Antibody replacements against CsbD

The target is general stress protein CsbD from Hyphomicrobiaceae.

Target sequence: MTDNAQAQKNTQTNTASPSGMRGEIEQKWGKFSHQEIRALKDNADLVSQVQSKYSLDHEEAKREVDAFANGRQL

Starting antibody Fv, numbered sequentially along each chain: VH: EVQLQQSGPELVKPGASVKVSCKASGYKFTDFAMYWVKQNHGESLEWIAYILVYYDETFYNQKFQGKATVTLDKSSSTAFMHLNSLTSEDSAVYYCARAHRGLFFWGQGTLVTVSA VL: QAVVTQESALTTSPGETVTLTCRSSTGLDATRAIVNWVQEKPDHLFSGLIGVDNRRAPGVPARFSGSLTGDKAVLTITGAQTEDEAIYFCALQHNNVPVFGGGTKLTVL

Predicted structure:
């Protein structure tokens, strides 16, 4: 058994701030709060929230989210 | 060429219900959010509900929960707002509006008068 | 319960610059809110003027501009004209819902 602390990334504790893809959402779309980002269920939810927060039509919001996600899923 | 055509004025007695319609044309109805707004006698504006038409999801101002119910007919590009149990405080002009990039495109308004 | 406050009435003259203000009881958070401006002319004729990022709607004259200054949103009419006589509403969309100000009645004479 190896004591490899580097293999265990120091991820956030039980109540951590957004990181990874959710951290990128905060950087790209400043109208989201941390709580709202944490509550996002999936990419479709992100599309609807971007549409609402930025007053976009659905096609615009979907294009922005699809480009941002680049194949990734929440 | 965006148009929001609302139903005509309503004169009703206290306790009655009304159903206001808003027919959209000139744009893809399902792609845009729509709002219902009340203009009170003193000219103030108060949002009633907002609809993500694509998802058929409606969000109500808490003050209008139980008073207003919004429905959609996507096939006719029409939104409806039902107001129940009307009192004189419900007398107002009611608008539908499409929001896009923070710009509201407004219907012509529907005057609702509640009079004994 | 946010309250959005505007001047109730302002008077200006043709050619003058006038500013209308819009502020929230809970403070203006420009990073999270959409600020928009709406003009109401007689017979309940509502027109959107200013939307996201203070962009003018198509067809709105360049004399209309929006800005954010400190804790308030500002609509500036540079070189007011008599046809600008109207009621001007701002709205702050907090948490995905709009809260309208009480409206400013602008008189141009």
């Amino acid at each position: 058994m190896t004591d490899n602390a580097q293999a265990q990334k120091n991820t956030q504790t039980n109540t951590a701030s957004p990181s990874g893809m959710r951290g990128e959402i905060e950087q790209k779309w400043g109208k989201f709060s941390h709580q709202e980002i944490r509550a996002l269920k999936d990419n479709a939810d992100l599309v609807s929230q971007v549409q609402s927060k930025y007053s976009l039509d659905h096609e615009e919001a979907k294009r922005e989210v699809d480009a941002f996600a680049n194949g990734r899923q929440l | 060429e965006v148009q929001l055509q609302q139903s005509g004025p309503e004169l009703v007695k206290p306790g009655a219900s009304v159903k206001v319609s808003c027919k959209a044309s000139g744009y893809k109805f399902t792609d845009f959010a729509m709002y219902w707004v009340k203009q009170n006698h003193g000219e103030s504006l108060e949002w009633i509900a907002y609809i993500l038409v694509y998802y058929d999801e409606t969000f109500y101002n808490q003050k209008f929960q139980g008073k207003a119910t919004v429905t959609l007919d996507k096939s006719s590009s029409t939104a409806f707002m039902h107001l129940n149990s009307l009192t004189s405080e419900d007398s107002a002009v009611y608008y539908c509006a499409r929001a896009h990039r923070g710009l509201f495109f407004w219907g012509q308004g529907t005057l609702v008068t509640v009079s004994a | 319960q946010a309250v959005v406050t505007q001047e109730s009435a302002l008077t200006t003259s043709p050619g003058e610059t006038v500013t209308l203000t819009c502020r929230s009881s809970t403070g203006l958070d420009a990073t999270r809110a959409i600020v928009n401006w709406v003009q109401e002319k007689p017979d309940h004729l509502f027109s959107g003027l200013i939307g996201v990022d203070n962009r003018r709607a198509p067809g709105v004259p360049a004399r209309f501009s929006g800005s954010l200054t400190g804790d308030k949103a500002v609509l500036t009419i540079t070189g007011a004209q008599t046809e600008d006589e109207a009621i001007y509403f701002c709205a702050l969309q907090h948490n995905n819902v709009p809260v309208f100000g009480g409206g400013t009645k602008l008189t141009v004479l």

All structures and binding effects here are computed predictions, and none has been measured.

1. True or false: heavy D31N, in CDR-H1, would outperform the starting design. Prediction: true, it would bind better. Heavy D31 sits close to the like charges of target D57 and E59. N31 keeps the backbone hydrogen bonds with target Q51 and H58, packs against both acids and hydrogen-bonds to E59, which also gains a salt bridge from heavy K28. Removing the repulsion probably explains the gain. This mutant becomes the template, the best design so far, on which the next is built.

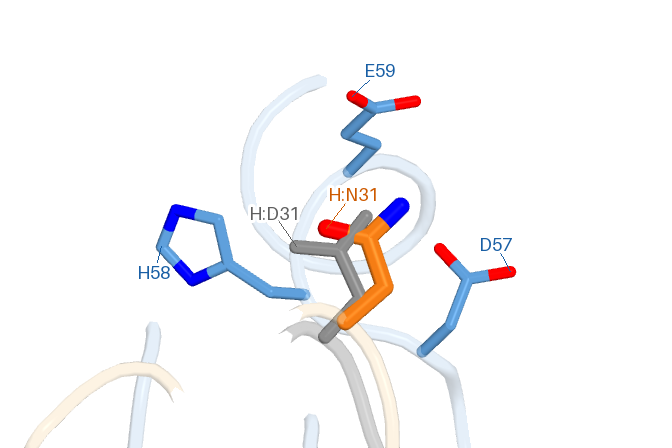
Heavy D31N beside target D57, H58 and E59, with the old side chain gray, the new one orange and target residues blue. Here and below, any dashes link polar atoms that lie close in one sampled model; only those that persist from model to model count as bonds in the text.

2. Could you check whether heavy F32Y, in CDR-H1, gives the target a stronger partner than the template? Prediction: no, a weaker one. Either ring rests against target D57, and the added hydroxyl finds no partner. Light R32 and N95 lose contacts with target K31 and K53, respectively, though the link to this replacement is unclear. The template stays.

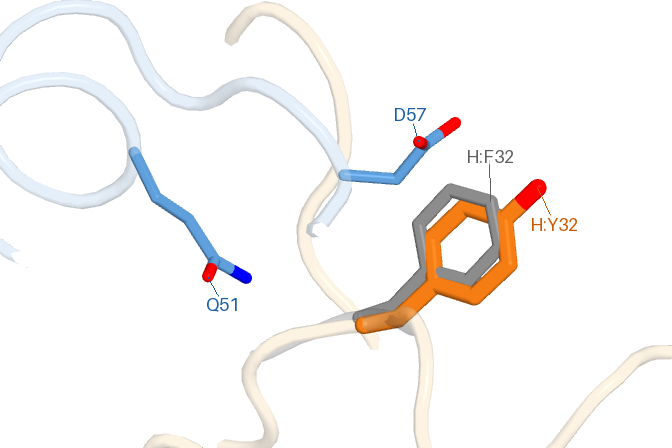
Heavy F32Y with target Q51 and D57.

3. Does heavy Y54Q, in CDR-H2, reduce affinity for the target? Prediction: yes, affinity seems to decrease. Heavy Y54 lies against target H58, whereas glutamine cannot be placed reliably. A flat aromatic ring probably suits the histidine better than a flexible amide does. Tyrosine is kept.

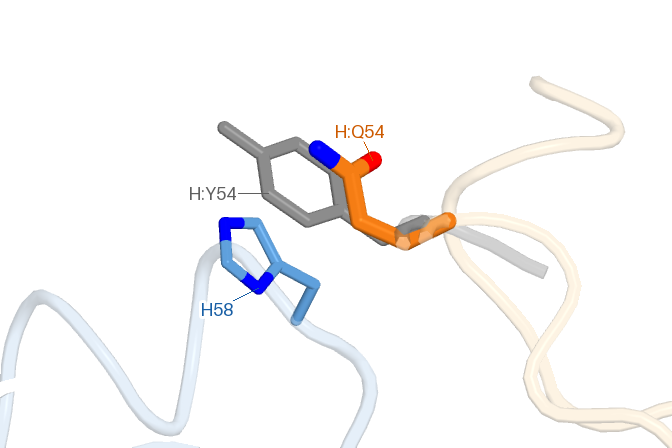
Heavy Y54Q with target H58.

4. What's the verdict on heavy K28Y + heavy G102L + light V52M? Prediction: unfavorable, with much weaker binding. In the template, heavy K28 (CDR-H1) forms a salt bridge with target E59, heavy G102 (CDR-H3) bonds through its backbone to target S55, and light V52 (CDR-L2) grazes target Y54. The new residues have no dependable modelled positions. Lost charge pairing or added bulk could be responsible, and all three replacements are dropped.

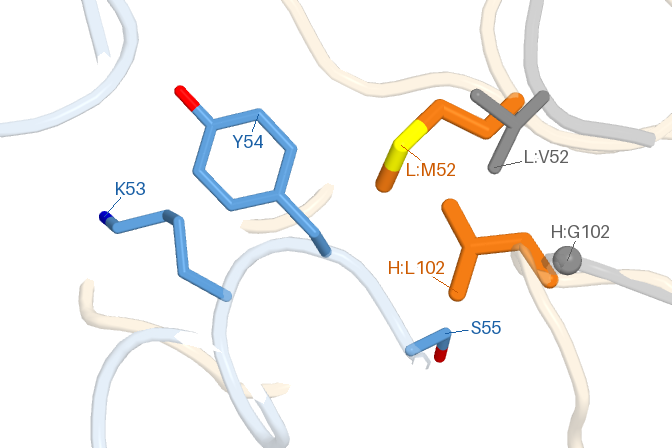
Light V52M and heavy G102L with target K53, Y54 and S55.

5. True or false: heavy G102A would outperform the template. Prediction: false, it would underperform. Glycine's backbone hydrogen bond to target S55 gives way to a glancing contact. Even a methyl group may crowd this part of CDR-H3 or alter its backbone shape, so glycine stays.

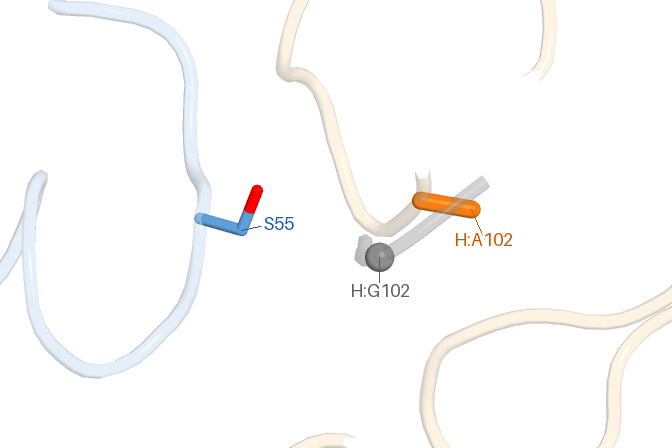
Heavy G102A with target S55.

6. Would heavy Y54D + heavy Y55F + heavy R101L give the target a stronger partner? Prediction: no, a far weaker one. In CDR-H2, heavy Y54 and Y55 lean on target H58 and S48. In CDR-H3, heavy R101 bonds through its backbone to target S55, touches L56 and forms a salt bridge with E60. Where the replacements sit is uncertain. They remove a ring, a hydroxyl and a positive charge together, so the cost cannot be assigned to any one. None is retained.

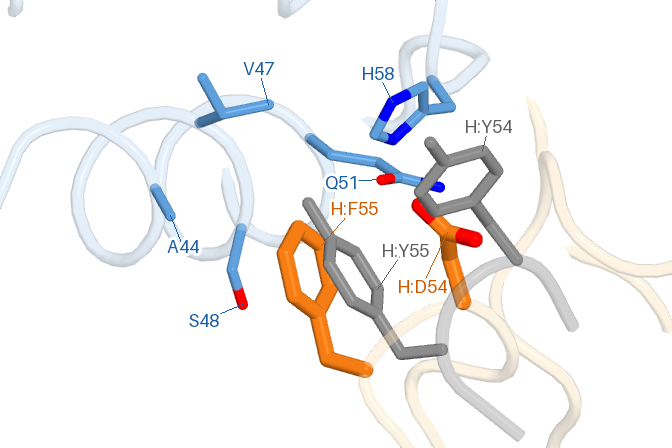
Heavy Y55F and Y54D with target A44, V47, S48, Q51 and H58.

7. Does light T31F, in CDR-L1, reduce affinity? Prediction: yes, affinity seems to fall. Threonine only brushes the target loop at G30 and K31, and the phenylalanine's position is unresolved. A large hydrophobic ring may fit poorly at this polar edge. The template is unchanged.

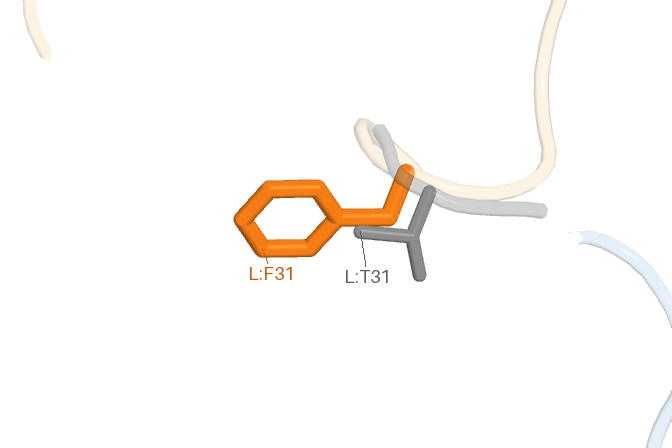
The site of light T31F, with no target residue close enough to draw.

8. What's the verdict on heavy E57K, in CDR-H2? Prediction: favorable, with stronger binding. Neither side chain holds a steady contact with the target, so contacts do not explain the gain. A longer-range benefit from the charge reversal is possible, given the acidic target residues D57, E59 and E60. This mutant becomes the template.

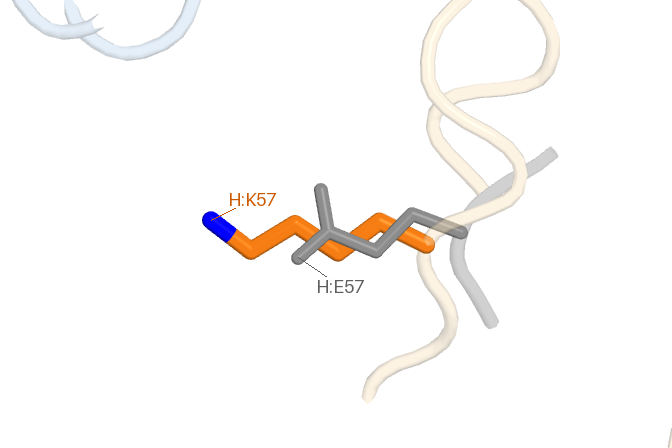
The site of heavy E57K, with no target residue close enough to draw.

9. True or false: heavy H100Y + light A33M + light N95S would outperform the template. Prediction: true, it would bind better. Like histidine, heavy Y100 (CDR-H3) packs against target L56, D57 and E60 and hydrogen-bonds to E60. Light M33 (CDR-L1) preserves the backbone bond to target K31. Light 95 (CDR-L3) remains peripheral, skimming target S52 and K53 instead of E36 and K53. The larger ring may cover its patch better, but no replacement is tested alone. All three carry forward.

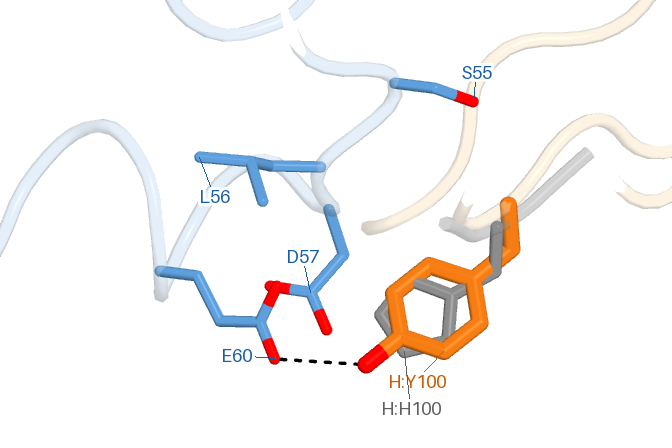
Heavy H100Y with target S55, L56, D57 and E60.

10. Could you check whether heavy F104D + light T31S + light V52S makes a stronger partner? Prediction: yes, a stronger one. Heavy 104 (CDR-H3) has no lasting target contact before or after. Light S31 still brushes target G30 and K31, while light S52 grazes target S55 as well as Y54. Light I34 gains packing against target S55. The smaller side chains may let the light chain settle closer, though the credit belongs to the set. All three join the template.

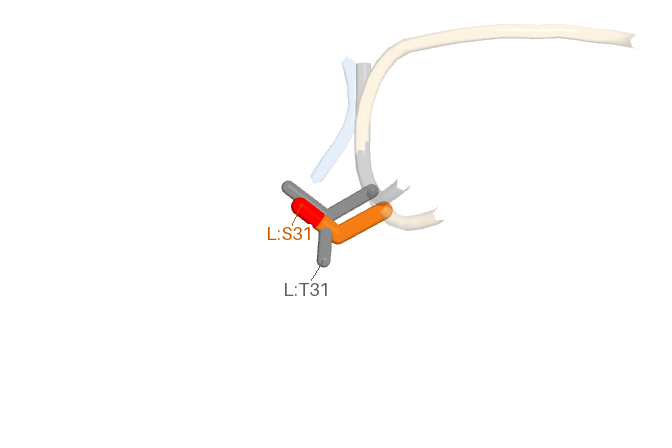
The site of light T31S, with no target residue close enough to draw.

11. Does heavy V53P, in CDR-H2, reduce affinity? Prediction: yes, affinity seems to decrease. Neither residue steadily touches the target, but contacts shift elsewhere. Heavy N31 loses its hold on target D57 and a hydrogen bond to the H58 backbone. New bonds from heavy N31, heavy Y55 and light Q93 to target Q51, H58 and S52, respectively, apparently fail to compensate. Proline may reshape the loop and disturb its neighbors. Valine stays.

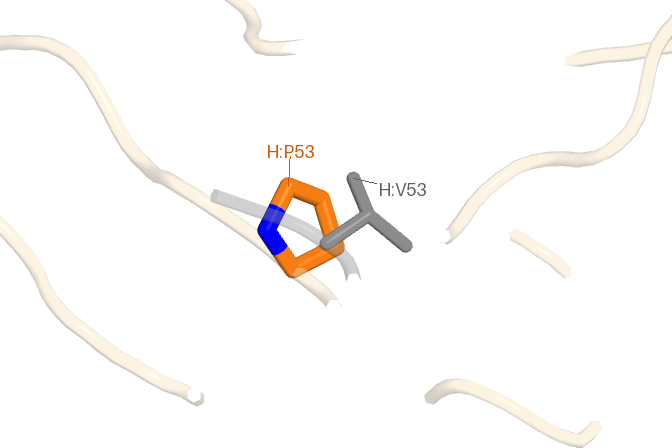
The site of heavy V53P, with no target residue close enough to draw.

12. What's the verdict on heavy F32Y + light I34L + light R55Y? Prediction: indifferent, with no real change in binding. Heavy Y32 meets target D57 as phenylalanine does. Light L34 (CDR-L1) keeps isoleucine's packing on target Y54 and S55 and also reaches K31. Light 55 (CDR-L2) makes no steady contact either way. The extra packing brings no net benefit, and the template stands.

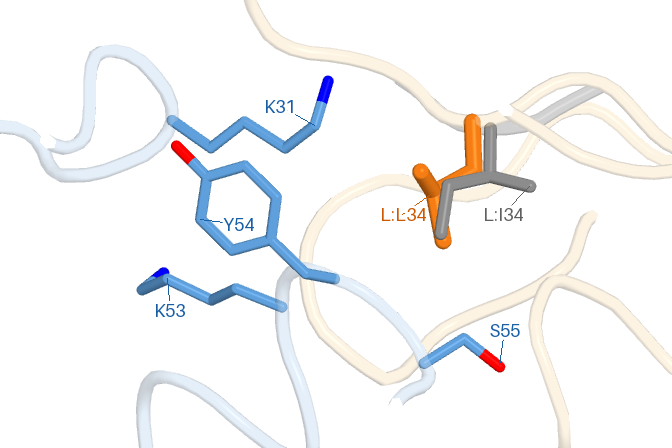
Light I34L with target K31, K53, Y54 and S55.

13. True or false: heavy F32Y alone would outperform the present template. Prediction: false, the two would tie. Both rings again rest against target D57. The penalty in mutant 2 does not recur, so it may depend on the surrounding sequence, but the hydroxyl helps in neither setting. Phenylalanine remains.

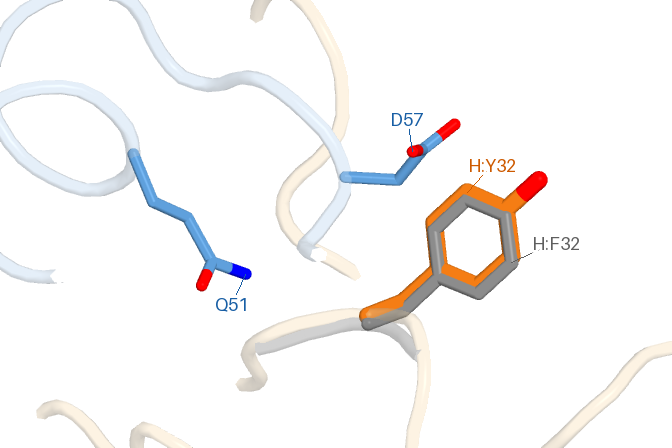
Heavy F32Y with target Q51 and D57.

14. Would heavy K28T + heavy F32Y + light I34L give the target a stronger partner? Prediction: no, an equivalent one. Heavy T28 gives up the salt bridge to target E59, heavy Y32 keeps the D57 contact, and light L34 touches target K31 and Y54 instead of Y54 and S55. The salt bridge therefore looks dispensable, unless another replacement offsets its loss. The template is kept.

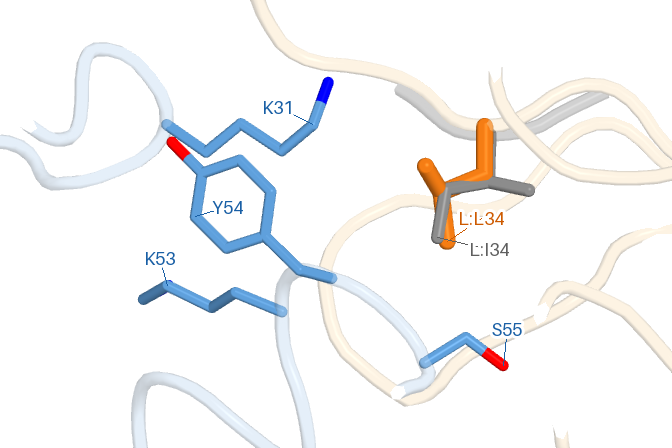
Light I34L with target K31, K53, Y54 and S55.

15. Does heavy N31Y + heavy Y100E + light Q93R reduce affinity? Prediction: yes, affinity seems to drop sharply. In the template, heavy N31 hydrogen-bonds along target D57 to E59, heavy Y100 covers target L56, D57 and E60, and light Q93 (CDR-L3) skims target S52. The mutant yields no trustworthy pose. Tyrosine may crowd the asparagine's site, and glutamate would face two acids, but these effects cannot be separated. All three replacements are dropped.

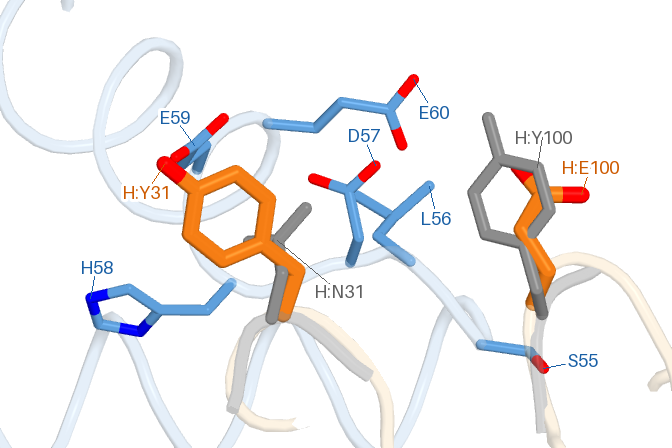
Heavy N31Y and Y100E, laid onto the template's pose, with target S55, L56, D57, H58, E59 and E60.

16. What's the verdict on heavy Y54H + heavy G102Y + light R32K? Prediction: unfavorable, with much weaker binding. Heavy H54 keeps the packing on target H58 and adds a hydrogen bond. Light K32 (CDR-L1) retains arginine's bond to the target F32 backbone, adds one to G30 and touches K31. Heavy Y102, however, loses the backbone bond to target S55. Mutant 5 makes that loss the likeliest cause, although it is not isolated here. The template stays.

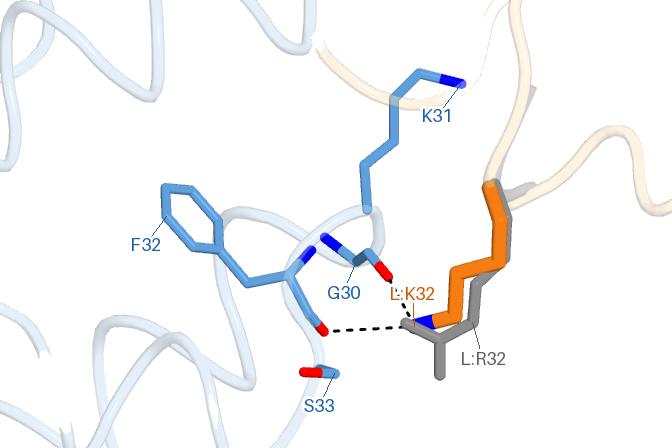
Light R32K with target G30, K31, F32 and S33.

The best design is mutant 10, which is predicted to bind far better than the start and has a confidently modelled interface. It carries heavy D31N + E57K + H100Y + F104D and light T31S + A33M + V52S + N95S.

Final sequences: VH: EVQLQQSGPELVKPGASVKVSCKASGYKFTNFAMYWVKQNHGESLEWIAYILVYYDKTFYNQKFQGKATVTLDKSSSTAFMHLNSLTSEDSAVYYCARAYRGLDFWGQGTLVTVSA VL: QAVVTQESALTTSPGETVTLTCRSSTGLDASRMIVNWVQEKPDHLFSGLIGSDNRRAPGVPARFSGSLTGDKAVLTITGAQTEDEAIYFCALQHSNVPVFGGGTKLTVL

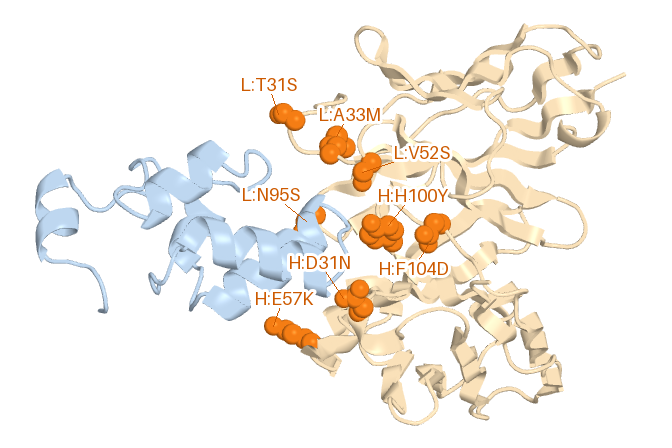
The final complex, with the target pale blue, the binder pale orange and side chains that differ from the start as orange spheres.

Against the target's stretch from S55 to E60, the predictions favor a neutral amide at heavy 31, aromatic rings at heavy 32, 54 and 100, and glycine at heavy 102 for the backbone bond to target S55. Heavy R101 pairs with target E60, although it is never tested alone. Heavy Y50, L52 and Y55 meet target S52, Q51 and S48, respectively. On the light chain, CDR-L1 hydrogen-bonds to target K31 and F32, and a branched hydrophobic residue at light 34 lies against target Y54.

The predictions also favor lysine at heavy 57 and, as part of a set, serines at light 31 and 52. They argue against acids facing target D57, E59 and E60, any side chain at heavy 102, glutamine at heavy 54, proline at heavy 53 and a bulky ring at light 31.